The target was an NAD(P)-binding Rossmann-fold superfamily protein from Pentapetalae.

Target sequence: MQKAEEIDWSAISTTPNYELAEECLKTNYYGTKSVTAALLPLLQLSNSPRIVNVSSGASKLTNFPNAWAKEVPSDAESLTEERIDAVVSGFLEDFKQGSLDSKSWPAIFPPYSVSKAAVNAYTRILANRYPSFCINAVSPGFVKTDLSFNTGILTIDEGAESLVRLALLPSGGPTGHYFSRKEVTPF

Starting minibinder sequence: MRRRRRRIYTLRLGDNVTVVIIDVGGGEIDIVVVNMPSYLLEAFLRLYLEERTREDLEEEERERRR

Backbone model:
């Protein structure tokens, strides 16, 4: 984040309990899988299907000190949904046991970071499975809104533009990538 | 020349929204944007439709030149 010292992290709500962590994973990761599975039959009928999975800079693997996050997502050819599900379940169990710190999970926004990293990994699996689709993950950036206490550096239009660009990719465009706004970026 | 008919559906999940765009035949899905923050929805739809309108007009002009 370009201006992290301008954010009062103590004022930003974190996920302090298991129920909220579970809901975060359910909404971001499992929800993405469920919606995608339901829509895939209709997407396969399209001449040029595009899936844009909205992710976050919090998903960056450099934010994950534990070896799992650095090794598993980087091997897209051996990555499976089962492996991602196992990591997510392991995170939730570590959360329940109070062992997030001792297991080196991310310190800031752990459930959110894990959920978005899982979305990135799922994006890679989908792109390999459906090579004729354009399936990408994107962070729209840190947008300035009332809900972010005006801490973002982008306008709403700049954030939305990053999503539109991927939604309108031509046939044969980039697939299986993570975009930080407009630029392909390492996971 | 094929008419451009689009249907846009939204599915809200908390503070996020998933957008599904159906462009042809009413039964095929061309675009899914999964879990965008709700505050981006209005701008996303406006910018998407503006760009689609521009592309449609350019295609119509190319077809007239054939």

None of these binders was made or tested, and all structures and binding effects are computed predictions.

## Step 1

With Asp30→Ile and Leu47→Phe, the binder's predicted affinity stayed about where it was, and the starting design remained the parent sequence. Loop residue 30 traded a hydrogen bond to the target's Ser46 for packing against Leu42, Leu43 and Ser46, but neighboring binder residue Ile29 lost those leucines, perhaps cancelling any gain. In the binder's helix, Phe47 kept the target's Asp157 and exchanged Ala160 for Glu161 and Val164.

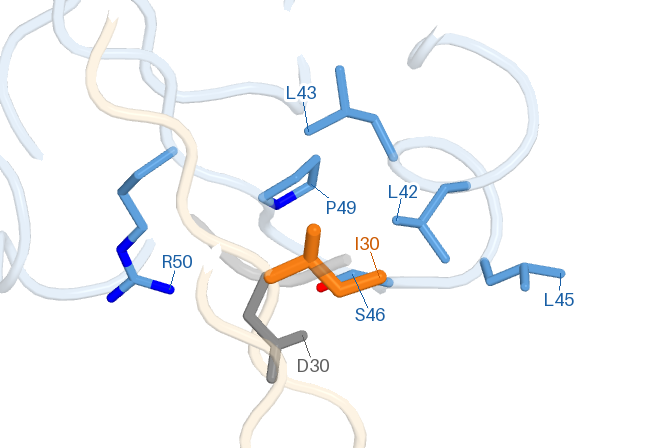
Asp30→Ile near target Leu42, Leu43 and Ser46, with the old side chain gray, the new one orange and target residues blue. Throughout, dashed lines are the polar contacts of just the one model drawn; the text counts only contacts that most of the models share.

## Step 2

The Arg46→Lys, Leu47→Ala, Arg52→Met variant seemingly matched the parent sequence in predicted affinity and was not kept. Among these helix positions, 46 lost its salt bridge to target Asp157, 47 lost nearly all its packing, and 52 stayed against target Leu168. A new salt bridge from binder Asp30 to target Arg50 may have compensated.

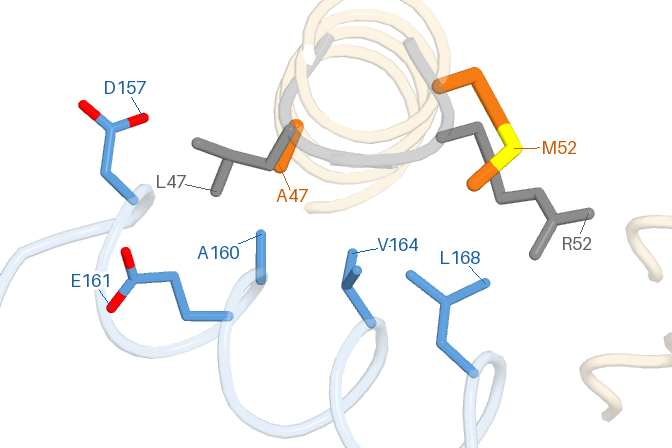
Leu47→Ala and Arg52→Met with target Asp157, Ala160, Val164 and Leu168.

## Step 3

There was reason to expect that Leu13→Arg and Arg52→Gln made binding stronger, and this variant became the parent sequence. In the first strand, Leu13 had grazed target Thr27, and the longer arginine also brushed Gly31 and Val35. Gln52 made less contact with target Leu168 than arginine had. Such faint contacts did not explain the gain.

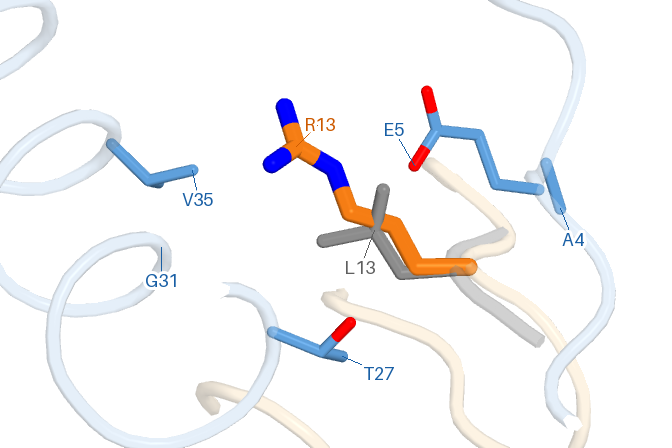
Leu13→Arg near target Thr27, Gly31 and Val35.

## Step 4

The Arg13→Ser, Asp30→Asn, Leu40→Gly variant was predicted to bind about as well as the parent sequence, which was retained. Ser13 only grazed target Thr27, and Asn30 swapped bonds to target Ser46 and Arg50 for one to the Ser48 backbone. In the helix, glycine gave up almost all of Leu40's packing on target Pro140, Ile156, Gly159 and Ala160. Binder Ile22 gained target Leu42, but the contacts hardly explained why so much loss was tolerated.

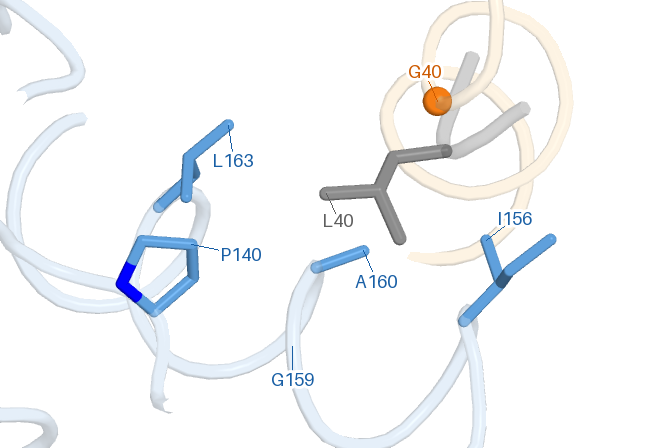
Leu40→Gly with target Pro140, Ile156, Gly159 and Ala160.

## Step 5

Once Gly27→Glu and Phe44→Asp were introduced, the design became a weaker binder in the prediction and was dropped. Loop residue 27 barely met the target in either form. Phe44, in the helix, had rested on target Leu163, Val164 and Ala167, whereas aspartate only brushed Asp157. The pose shifted, and binder Arg46 and Tyr48 lost target Asp157 and Leu168, respectively. Replacing an aromatic ring with a charge at a hydrophobic patch was the likelier cause.

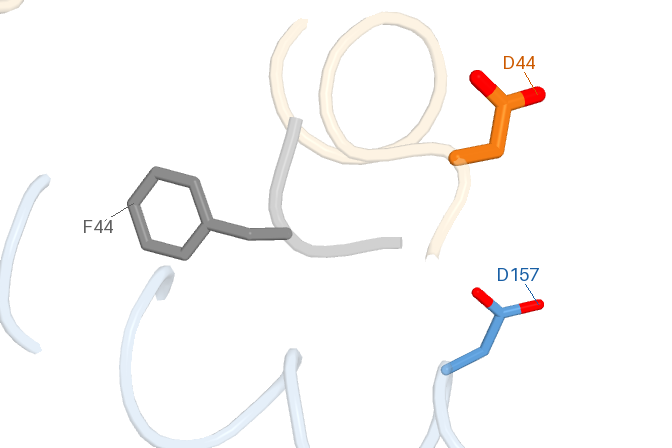
Phe44→Asp near target Asp157, with the old binder laid onto the new pose.

## Step 6

With Glu28→Met, Asn35→Asp and Tyr48→Arg, modelled affinity was essentially unchanged, so the parent sequence stood. Met28 kept the loop's packing on target Leu45 and Ser46. In the third strand, Asp35 lost the asparagine's hydrogen bonds to target Thr27 and Thr32. Arg48 held on to target Leu168 and added Val164, suggesting that its long aliphatic stem could substitute for a ring.

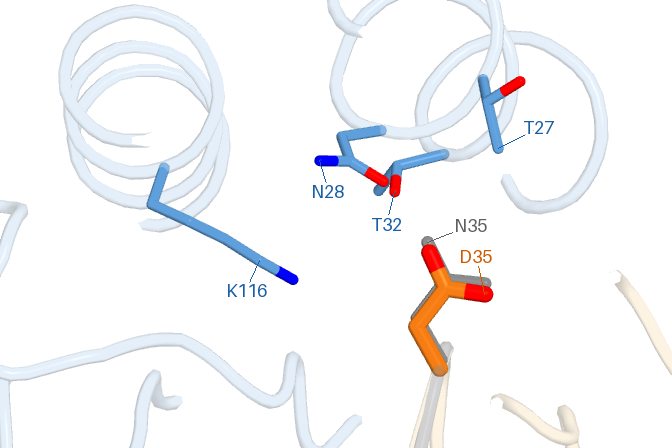
Asn35→Asp near target Thr27, Asn28 and Thr32.

## Step 7

The Ile29→Pro, Tyr39→Phe, Leu40→Phe variant appeared to have higher predicted affinity and became the new parent sequence. Loop residue 29 moved from target Leu39, Leu42 and Leu43 to Arg50 and Leu168, while binder Asp30 gained a bond to the target's Asn47 backbone. Helix residue 39 left target Val143 for Gln2, Glu6 and Ile156. Phe40 kept the leucine's partners and added target Val143 and Leu163, plausibly filling that hydrophobic pocket better. No mutation could be credited alone.

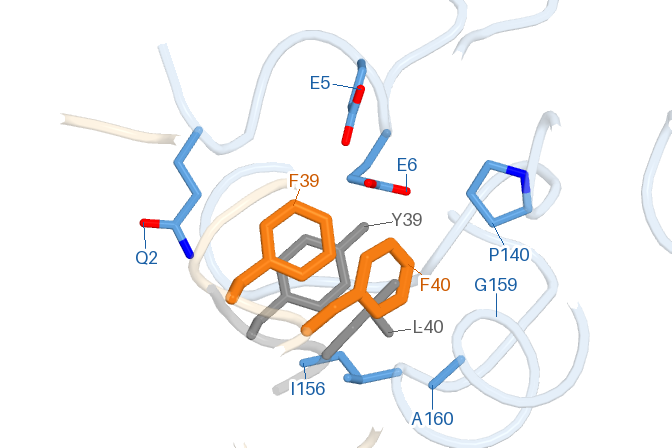
Leu40→Phe and Tyr39→Phe with target Gln2, Glu6, Pro140, Ile156 and Ala160.

## Step 8

There was reason to expect that Asp15→Phe, Pro29→Trp and Val33→Tyr weakened binding, and they were discarded. Loop residue 15 lost a faint contact with target Gln2. Trp29 exchanged packing on target Arg50 and Leu168 for backbone bonds to Ser46 and Asn47. Tyr33 kept the third strand's pairing and added contacts, including hydrogen bonds to target Thr36. However, binder Arg13 and Val20 lost target Gly31 and Leu39, so the ring may have crowded the neighboring strands.

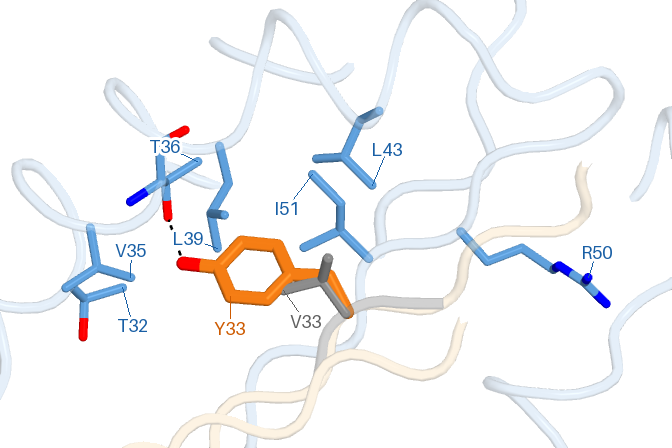
Val33→Tyr among target Val35, Thr36, Leu39, Leu43 and Ile51.

## Step 9

The Leu11→Arg, Val34→Ile, Ala43→Leu variant was predicted to bind less avidly than the parent sequence and was set aside. Arg11 lost the first strand's hydrophobic contact with target Val35, while Ile34 still packed on target Val52. Leu43 extended from target Asp157 to Ile156 and Ala160, but binder Phe40 lost target Val143, and binder Arg46 and Leu47 both lost Asp157. The added bulk may have propped the helix away.

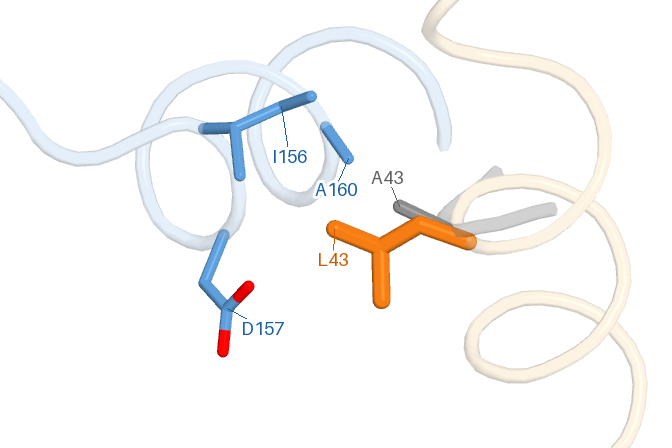
Ala43→Leu beside target Ile156, Asp157 and Ala160.

## Step 10

Once Asp15→Gly, Val20→Leu and Val32→Gly were introduced, computed binding weakened, and the parent sequence was kept. Gly15 had no steady contact, and second-strand residue 20 moved from target Leu39 to Leu42. Gly32 surrendered most of the valine's packing on target Arg50 and Ala167. Glycine also favors strands poorly, so it may have loosened the binder's pairing edge.

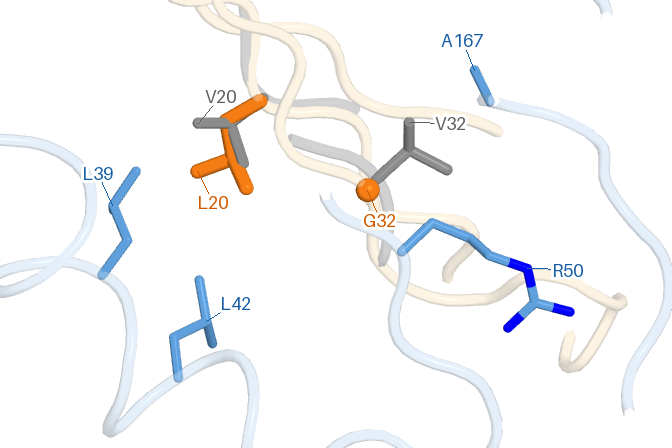
Val20→Leu and Val32→Gly with target Leu39, Leu42, Arg50 and Ala167.

## Step 11

With Pro37→Leu and Glu55→Met, predicted affinity held roughly level, and neither mutation was adopted. At the end of the third strand, leucine only skimmed target Val54, where proline had packed. Further along the helix, Met55 turned a glancing contact with target Leu168 into hydrophobic packing. These small changes may have offset each other.

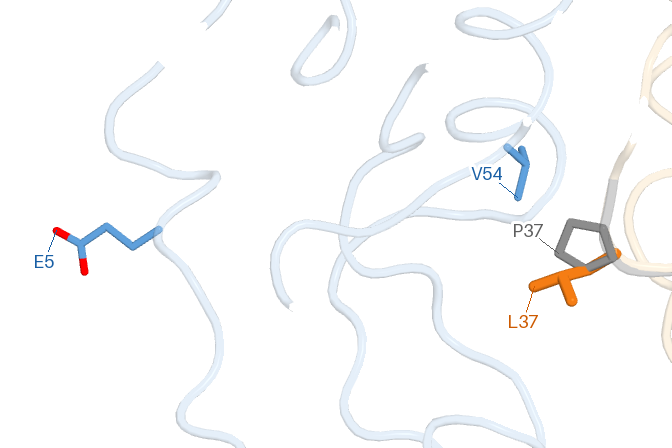
Pro37→Leu near target Glu5 and Val54.

## Step 12

The Met36→Val, Pro37→Val, Arg46→Leu variant seemingly had far lower predicted affinity than the parent sequence and was rejected. Previously, Met36 had packed on target Val54 and Leu163, Pro37 on Val54, and Arg46 had paired with Asp157. The variant could not be placed reliably, so its contacts were unknown. Losing the salt bridge or the proline had been tolerated in other combinations, which cast tentative suspicion on shortening Met36, or on consecutive β-branched residues just before the helix.

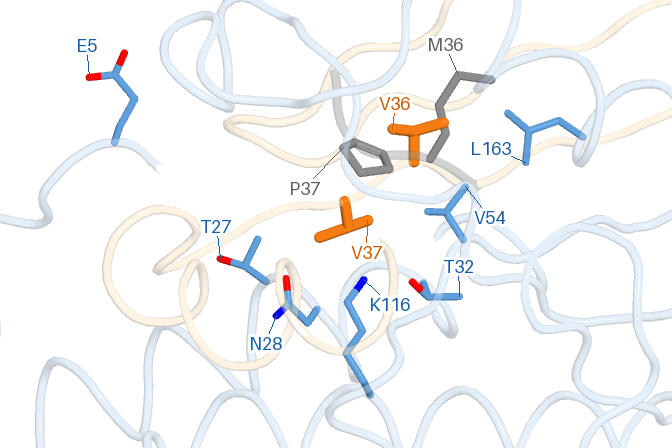
Pro37→Val and Met36→Val with target Thr32, Val54 and Leu163.

## Step 13

There was reason to expect weaker binding from Arg13→Tyr, Asp30→Glu and Glu55→Tyr, so the parent sequence stayed. In the parent, Arg13 hydrogen-bonded to target Thr27 and Thr32, whereas tyrosine only packed on Gly31, Thr32 and Val35. Glu30 replaced the aspartate's hydrogen bonds to target Ser46, Asn47 and Ser48 with a salt bridge to Arg50, and binder Pro29 lost its packing. Tyr55 made no lasting contact. The lost polar bonds probably outweighed the new contacts.

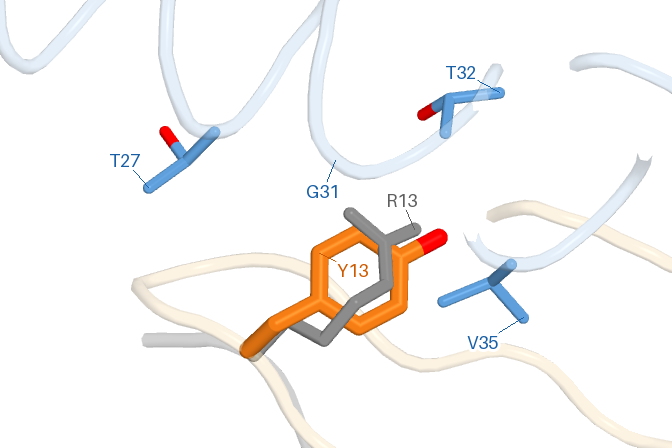
Arg13→Tyr near target Thr27, Gly31, Thr32 and Val35.

## Step 14

The Pro29→Ile, Met36→Tyr, Pro37→Glu variant was predicted to bind less avidly than the parent sequence and was not carried forward. Tyr36 preserved packing on target Val54 and Leu163, and Glu37 left Val54 to bond with Tyr112 and Lys116. Like tryptophan earlier, Ile29 abandoned target Arg50 and Leu168 for backbone bonds to Ser46 and Asn47, and binder Asp30 lost Ser46. Proline's rigidity may have been holding this loop in a favorable shape.

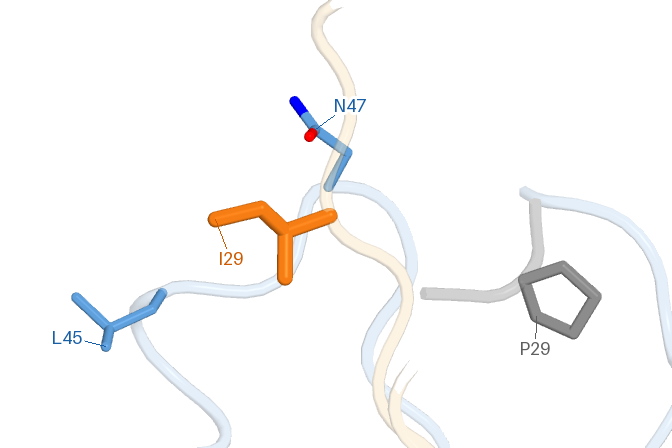
Pro29→Ile near target Leu45 and Asn47, with the old binder laid onto the new pose.

## Step 15

Once Phe39→His and Gln52→Phe were introduced, the design became a weaker binder in the model and was dropped. The smaller, more polar histidine left target Gln2, Glu6 and Ile156 for Thr145. Phe52 packed on target Leu168 as glutamine had by then, but binder Pro29 lost that leucine. Either change could have been responsible.

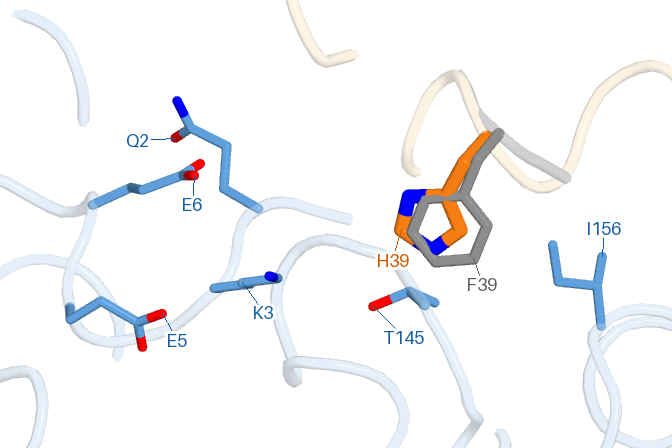
Phe39→His with target Gln2, Glu6, Thr145 and Ile156.

## Step 16

With Arg13→Asp, Asp15→Ser and Arg46→Glu, predicted affinity fell, and the parent sequence was retained. The short Asp13 lost the hydrogen bonds to target Thr27 and Thr32, and Ser15 lost a marginal contact with target Gln2. Glu46 forfeited the salt bridge to target Asp157, and like charges may have repelled there.

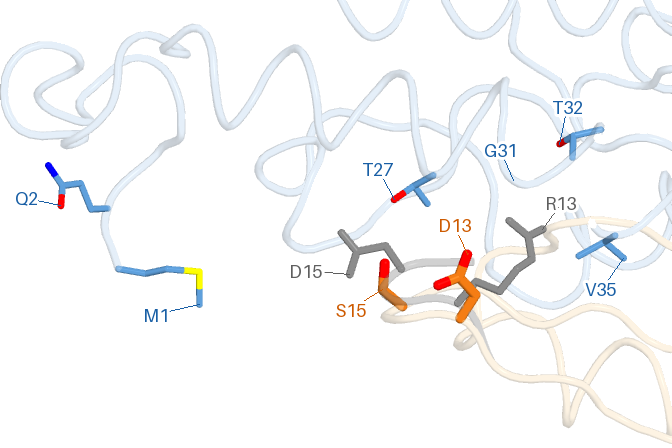
Arg13→Asp and Asp15→Ser near target Gln2, Thr27 and Thr32.

## Final design and target preferences

The best design came from step 7 and carried Leu13→Arg, Ile29→Pro, Tyr39→Phe, Leu40→Phe and Arg52→Gln. It was predicted to bind more strongly than the starting design, with a confidently modelled interface.

Final sequence: MRRRRRRIYTLRRGDNVTVVIIDVGGGEPDIVVVNMPSFFLEAFLRLYLEEQTREDLEEEERERRR

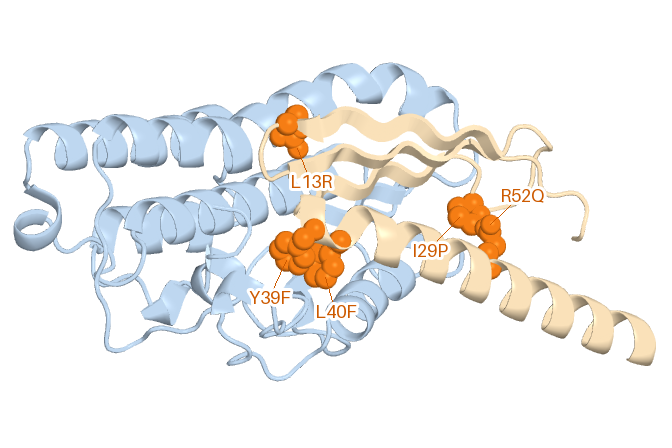
The final complex, with the target pale blue, the binder pale orange and side chains that differ from the start as orange spheres.

The predictions favored a binder strand that paired with the target's Arg50–Val54 strand. Binder Ile31, Val33 and Asn35 made these backbone bonds, one position along from the starting arrangement. Compact hydrophobic side chains at binder positions 11, 20, 31 and 33 covered target Val35, Leu39, Leu42 and Leu43, while Val32 and the longer Met36 reached target Ala167 and Leu163, respectively.

On the binder's helix, the predictions favored phenylalanines at 39, 40 and 44 against the surface running from target Ile156 to Ala167, with a small residue at 43. Positions 47 and 48 seemed more forgiving. At the edges, the favored design used Arg13 to bond with target Thr27 and Thr32, Pro29 and Asp30 to fit the target's Ser46–Ser48 loop, and Arg46 opposite target Asp157, although that salt bridge was not always needed.

Most mutations were tested in combination, so the warnings remained inferences. The predictions disfavored charge at hydrophobic binder positions 11 and 44, acids at 13 and 46, glycine at 32, extra bulk at 33 and 43, replacing Pro29, and especially the variant with valines at both 36 and 37. Added contacts at one position often came with lost contacts nearby.